# A nanobody against a DUF5615 domain-containing protein

The nanobody covers a mostly helical surface on a DUF5615 domain-containing protein from Sulfolobaceae, where leucines and aromatic rings lie among charged side chains. Every structure and outcome described here is a computed prediction, untested at the bench.

Target sequence: MIPIIFDLSLKGFYKWCKKRLEYLGFEPMVTPYRYDYQIMIYAELINGIVVTTDKDFLKFKRAVVLKNDKYEKMYVRMLKEIHRILEA

Starting nanobody: QVQLQESGGGLVQAGGSLRLSCAASGHTSSINVMGWFRQAPGKEREFVGAINLRDGSTSYADSVKDRFTISRDNAKNTVYLEMNNLKPEDTAVYYCAAYNLPFWGPGEEILYEYWGQGTQVTVSS

Predicted complex (target, then binder):
Amino acid sequence: MIPIIFDLSLKGFYKWCKKRLEYLGFEPMVTPYRYDYQIMIYAELINGIVVTTDKDFLKFKRAVVLKNDKYEKMYVRMLKEIHRILEA
Amino acid sequence: QVQLQESGGGLVQAGGSLRLSCAASGHTSSINVMGWFRQAPGKEREFVGAINLRDGSTSYADSVKDRFTISRDNAKNTVYLEMNNLKPEDTAVYYCAAYNLPFWGPGEEILYEYWGQGTQVTVSS
Repeated sequence: MIPIIFDLSLKGFYKWCKKRLEYLGFEPMVTPYRYDYQIMIYAELINGIVVTTDKDFLKFKRAVVLKNDKYEKMYVRMLKEIHRILEA
Repeated sequence: QVQLQESGGGLVQAGGSLRLSCAASGHTSSINVMGWFRQAPGKEREFVGAINLRDGSTSYADSVKDRFTISRDNAKNTVYLEMNNLKPEDTAVYYCAAYNLPFWGPGEEILYEYWGQGTQVTVSS
């Protein structure tokens, strides 16, 4: 199962999509870390994908950067980006 | 970029059969899942069944299991919904839908990006 690591600011979106992601075979979690470098080091250790709204993460290959929107739109965009990352 | 067109709807007596078709056109090579939803008057749209175009596996709603069968053309641009032993409760507008994400979530309506305009099925008692 691939870990999907949500930024602390996305706790609400995480709760909304947790069971949906599990149904698709992912392992959603909220990061235990507050700083960007810690989040990405942790993600690399567990082969996870980071989901955040922080544009500073655009420089990382295994990060999905979302704009705030309705949760349904964010979810479909997140899945498209996860797919793109996994095909690379 | 993908267009879906349903056909084959109509009026049928209870206990009868109908076969619906959904033809896909446009950029169809990216489609991974095609499915059927239905909406009766005054009710929410509900999942009927779907086929995974990569491996041919199918999933059906419990209410239609054993009565409805989804199949596809060898060309993979058309899917069929064979409806047998129809009941008045099956009366609805039937929609063909499709999505391109490679995840198997056939009952998750929010995954379906492309939709047909619907075809009416009416089952008289």

Numbering runs sequentially along each chain, without an antibody scheme. The starting interface is built from CDR3. Binder L101 lies against target L79 and K80, P102 against target H83, and F103 against target L24, F26, L79 and H83. Further along the loop, E108 rests on target Y23, I110 meets target Y75, and E113 forms a salt bridge with target K80. Each candidate is made from, and compared with, the best design so far, called the template.

1. The L111I variant is predicted to leave the nanobody less able to bind. In CDR3, L111 only grazes target Y75 and L79, yet with isoleucine there is no reliable model of the complex. The side chains are the same size, so the trouble may be branching next to the backbone. Leucine stays.

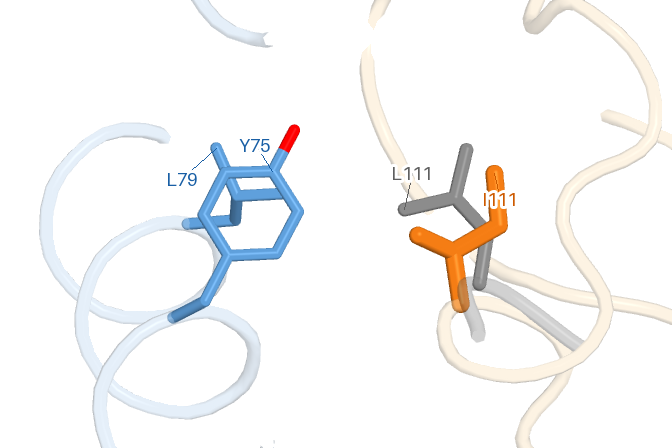
L111I beside target Y75 and L79, with the old side chain gray, the new one orange and target residues blue. Dashes in these pictures mark polar contacts in a single prediction; the description keeps to bonds found in a majority of the models.

2. Should L101Y be adopted, the target is expected to be held more weakly. Leucine lies against target L79 and K80, whereas tyrosine leaves the nanobody's placement uncertain. A long, flat ring with a polar tip probably suits this spot less well, and the template keeps L101.

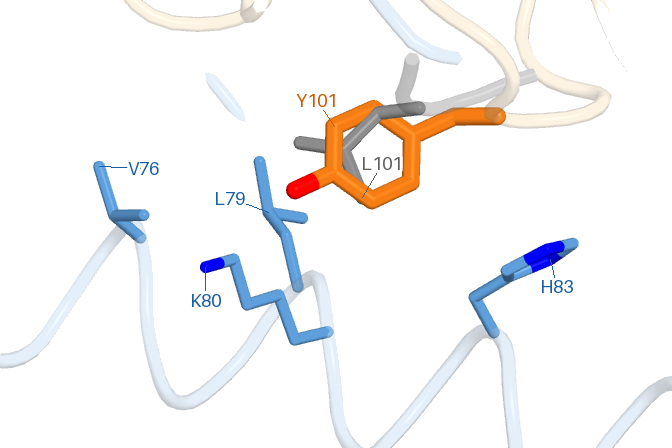
L101Y with target V76, L79, K80 and H83.

3. Under E108Q, the modelled interaction is strongly favoured. Glutamate simply rests on target Y23, but glutamine lies against target R20 and Y75, hydrogen bonding to the R20 backbone and to Y75. An amide can donate hydrogen bonds where a carboxylate cannot, and it costs less to bury, which plausibly explains the gain. This candidate becomes the template.

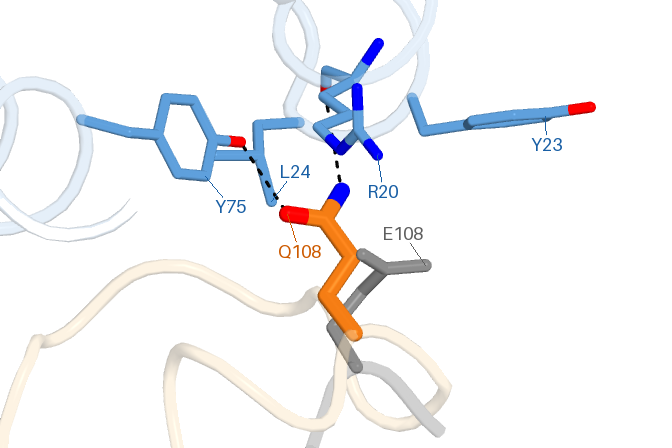
E108Q with target R20, Y23, L24 and Y75.

4. P102K is predicted to make the nanobody much less able to bind. Lysine keeps proline's contact with target H83 and adds a salt bridge to target E87, but the nanobody shifts on the surface. The charge pair may be too little to pay for disturbing the rest of the fit. The edit is dropped.

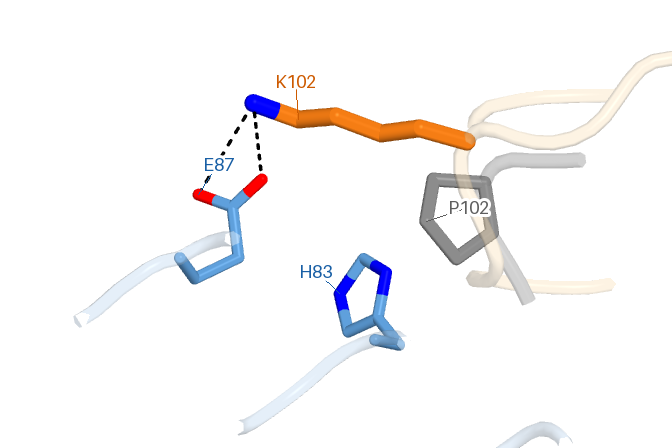
P102K with target H83 and E87.

5. With L111Y, the target should be held far more weakly, according to the model. Leucine's light touch on target Y75 and L79 gives way to a complex that cannot be placed with confidence. Sparse contact need not mean spare room for a ring, and L111 is retained.

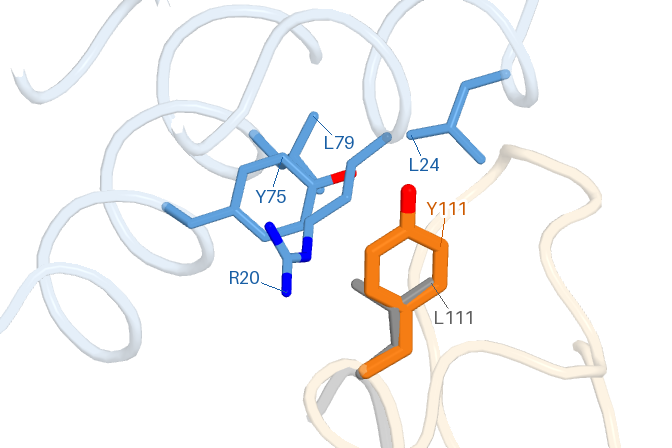
L111Y laid onto the earlier design's pose, with target R20, L24, Y75 and L79.

6. Under I110F, the computed interaction is disfavoured. In the current template, I110 sits against target E72 and Y75. Phenylalanine keeps E72 but trades Y75 for target W16, which suggests that the larger side chain reaches a different patch without fitting as well. The template is unchanged.

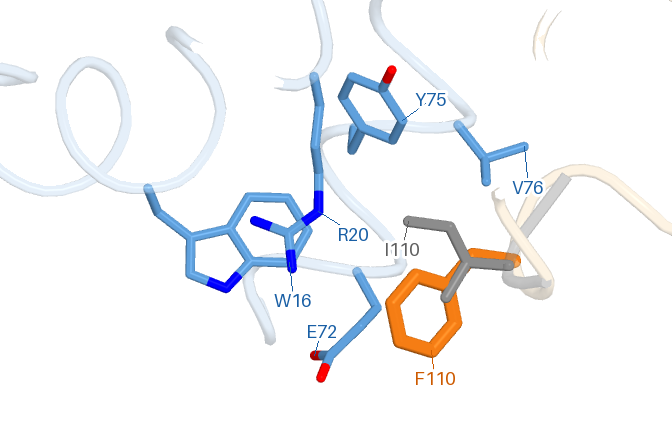
I110F with target W16, R20, E72, Y75 and V76.

7. The L111W variant is expected to bind much less well. In place of leucine's glancing contact with target Y75 and L79, there is no dependable arrangement to inspect. As with tyrosine, aromatic bulk may upset the way the loop lies against the target. Leucine stays.

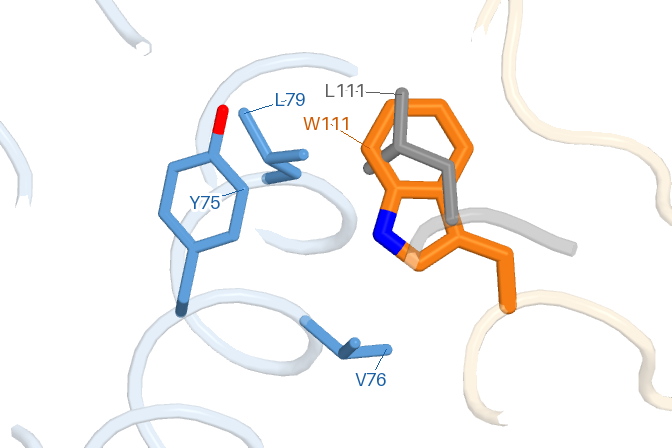
L111W with target Y75, V76 and L79.

8. Should P102R be adopted, the predicted hold is far weaker. Arginine preserves the packing on target H83 and adds a backbone hydrogen bond to it, along with a salt bridge to target E87. However, the nanobody shifts, and binder Q108 loses its packing against target R20. Both positive side chains seem to reach E87 at the expense of the overall fit, so this edit is also set aside.

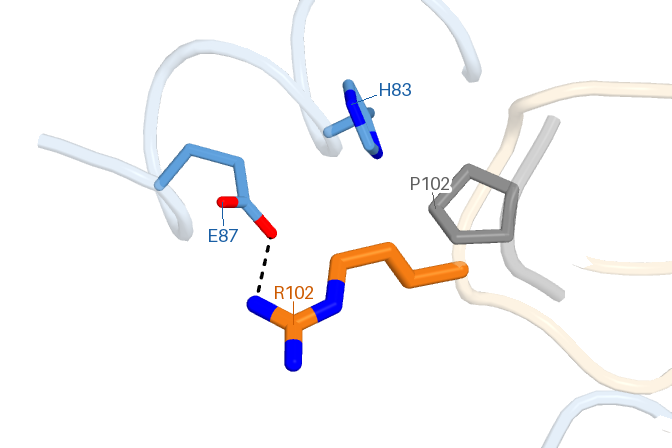
P102R with target H83 and E87.

9. Under G105Q, the modelled interaction is strongly disfavoured. This CDR3 glycine just brushes target L24, and the glutamine variant has no trustworthy placement. Glycine permits tight turns and close approaches that other residues resist, and the loop may need one or the other here. G105 is kept.

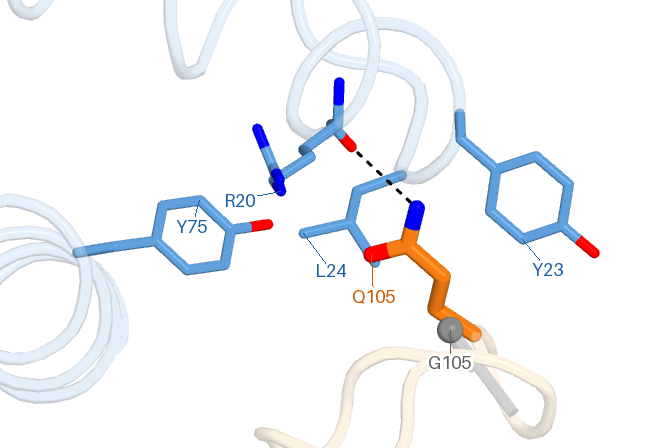
G105Q with target R20, Y23, L24 and Y75.

10. P102M is predicted to leave the nanobody better able to bind. Where proline meets only target H83, methionine spreads across H83, L86 and E87 and makes a backbone hydrogen bond to H83. Binder L101 gains target H83 and binder F103 gains target I82, although Q108 stops packing against target R20. Arginine also makes the hydrogen bond, so the likelier source of the gain is broader packing by an uncharged side chain. The edit joins E108Q in the template.

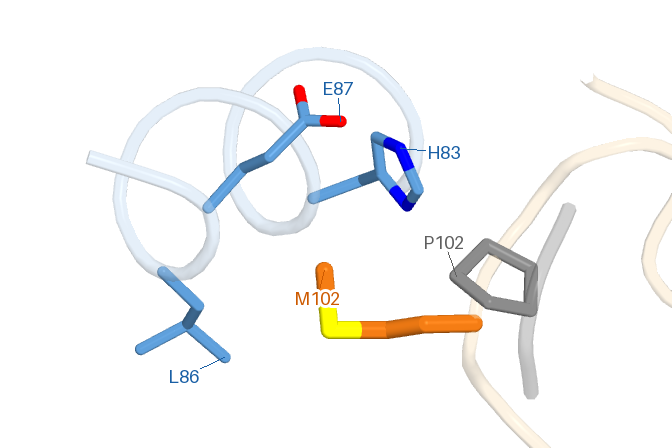
P102M with target H83, L86 and E87.

11. If L111I is made in this new template, the target is expected to be held far more weakly. Leucine now skims target L24, Y75 and L79, and isoleucine again yields no convincing complex. The apparent need for leucine's shape survives the changes elsewhere in CDR3, and L111 remains.

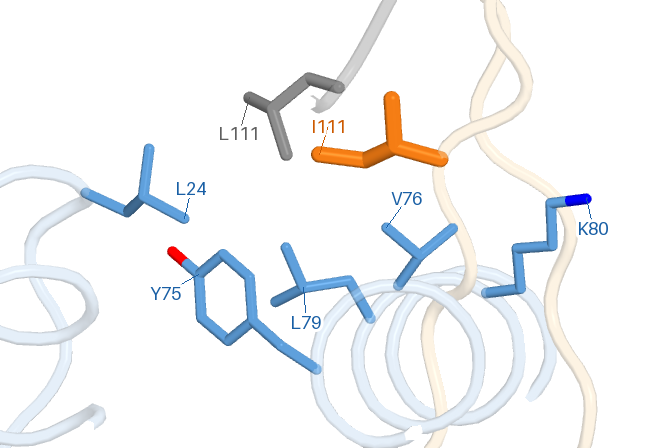
L111I laid onto the earlier design's pose, with target L24, Y75, V76, L79 and K80.

12. Under I110L, the computed interaction is favoured. Isoleucine at this stage contacts target Y75 and V76, while leucine contacts E72 and V76. Next door, binder L111 now settles against target L79. Moving the branch away from the backbone may let both neighbours seat better, without the bulk of phenylalanine. The edit is carried forward.

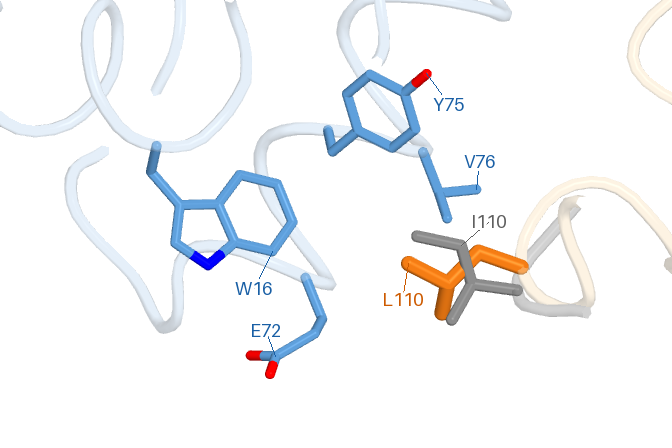
I110L with target W16, E72, Y75 and V76.

13. The G107M variant is predicted to bind about as well as the template. This CDR3 glycine makes only marginal contact with target Y23, and methionine finds no consistent partner. The loop appears to tolerate a side chain here but gains nothing from it, so G107 stays.

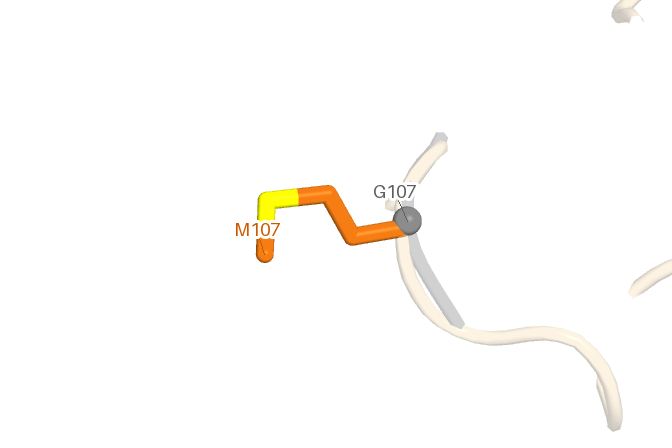
G107M, with no target residue close enough to be drawn.

14. Should L111Q be adopted, the modelled hold is much weaker. Leucine by now packs against target L79, and with glutamine the binding arrangement becomes uncertain. A polar amide is presumably a poor partner for that leucine, though the earlier candidates suggest that hydrophobicity alone is not enough either. The edit is dropped.

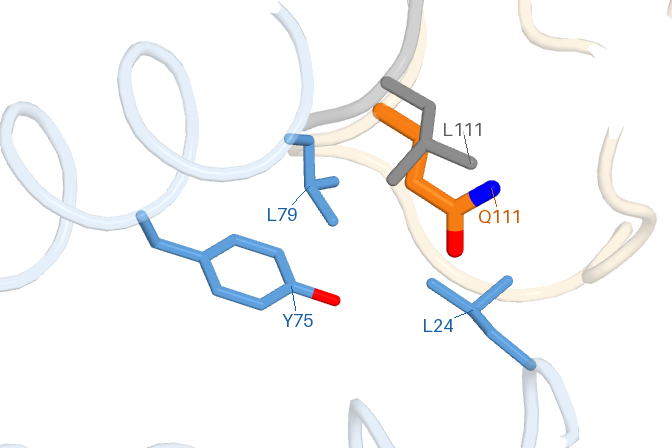
L111Q with target L24, Y75 and L79.

15. Under L101I, the predicted interaction is strongly disfavoured. Both isomers lie against target L79, K80 and H83, and binder F103 even gains target L86, so the contacts do not explain the loss. Strain from branching near the backbone is one possibility. The template keeps L101.

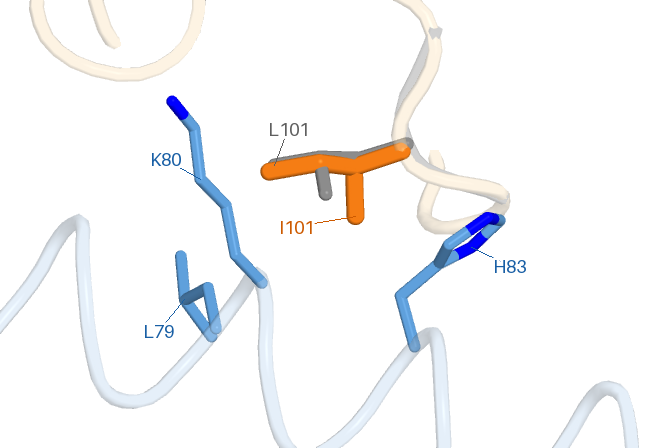
L101I with target L79, K80 and H83.

16. Q108N is expected to leave the nanobody far less able to bind. The template's glutamine rests on target Y23 and L24 while hydrogen bonding to the target's R20 backbone and Y75. Asparagine gives no reliable complex. It carries the same amide on a chain one methylene shorter, which points to reach as the problem. Q108 stays.

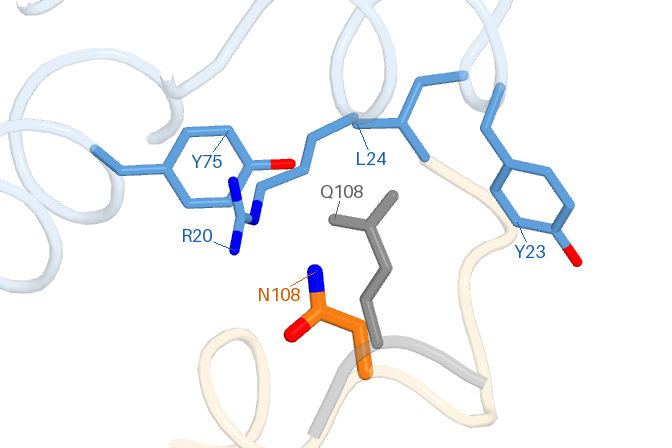
Q108N with target R20, Y23, L24 and Y75.

17. With N100S, the target is predicted to be held about equally tightly. At this CDR3 position, asparagine and serine both only graze target H83. Exchanging small polar residues at the fringe of the interface seems to matter little, and the template is left as it is.

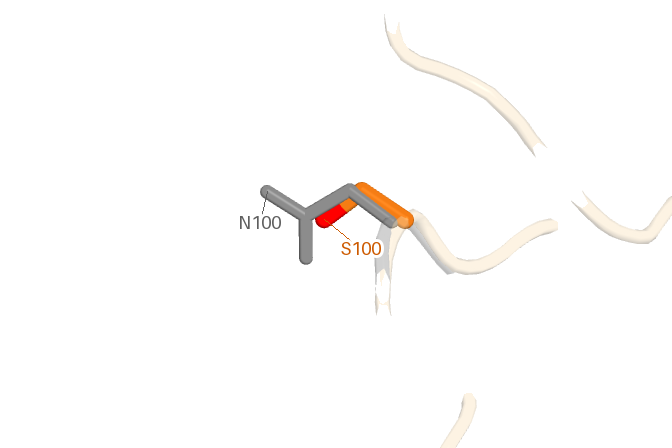
N100S, with no target residue near enough to be drawn.

18. Under Q108F, the computed interaction is strongly disfavoured. Glutamine packs against target Y23 and L24 and hydrogen bonds to the target's R20 backbone and Y75, whereas the phenylalanine variant cannot be confidently placed. A ring might seem at home among tyrosines, but it cannot supply those hydrogen bonds, which is probably the cost. Glutamine is retained.

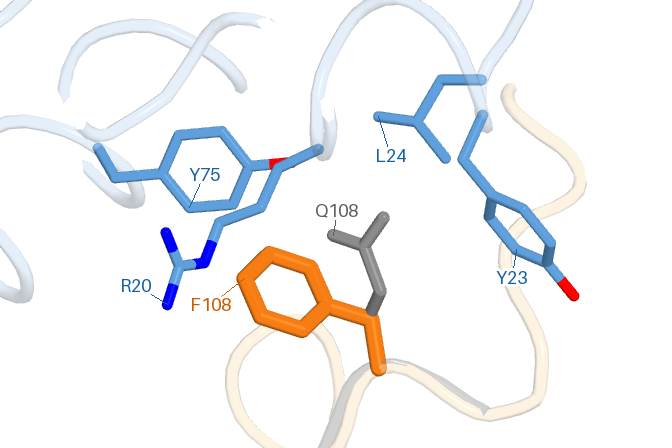
Q108F laid onto the earlier design's pose, with target R20, Y23, L24 and Y75.

The best design overall is P102M/E108Q/I110L. It is predicted to bind far better than the starting nanobody, and its interface is modelled with confidence.

Final sequence: QVQLQESGGGLVQAGGSLRLSCAASGHTSSINVMGWFRQAPGKEREFVGAINLRDGSTSYADSVKDRFTISRDNAKNTVYLEMNNLKPEDTAVYYCAAYNLMFWGPGQELLYEYWGQGTQVTVSS

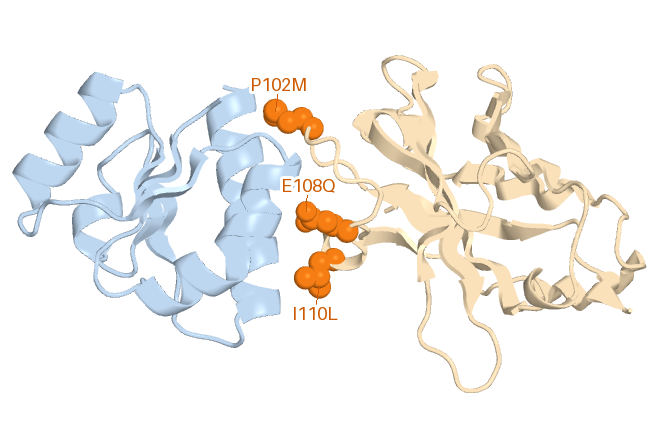
The whole final complex, with the target pale blue, the binder pale orange and the side chains changed by P102M/E108Q/I110L as orange spheres.

For this target, the predictions favour a largely hydrophobic CDR3 with a well-placed polar anchor. That anchor is binder Q108, whose neutral amide has the reach to hydrogen bond to the target's R20 backbone and Y75. Glutamate, asparagine and phenylalanine all fare much worse.

The hydrophobic surface comes from binder L101 on target L79, K80 and H83, and a flexible, uncharged M102 on target H83, L86 and E87. Binder F103 lays its ring against target L24, F26, L79, I82 and H83, although no candidate tests a replacement. Binder L110 covers target E72 and V76, and binder L111 meets target L79.

At binder positions 101, 110 and 111, the predictions prefer leucine to both isoleucine and the aromatics tried. They also argue against a positive charge at 102, despite its salt bridge, and against glutamine in place of G105 or L111, while the edits tried at 100 and 107 make little difference. A lightly contacting residue is therefore not necessarily free to change, and on this surface a side chain's shape appears to count for more than added bulk or a new charge pair.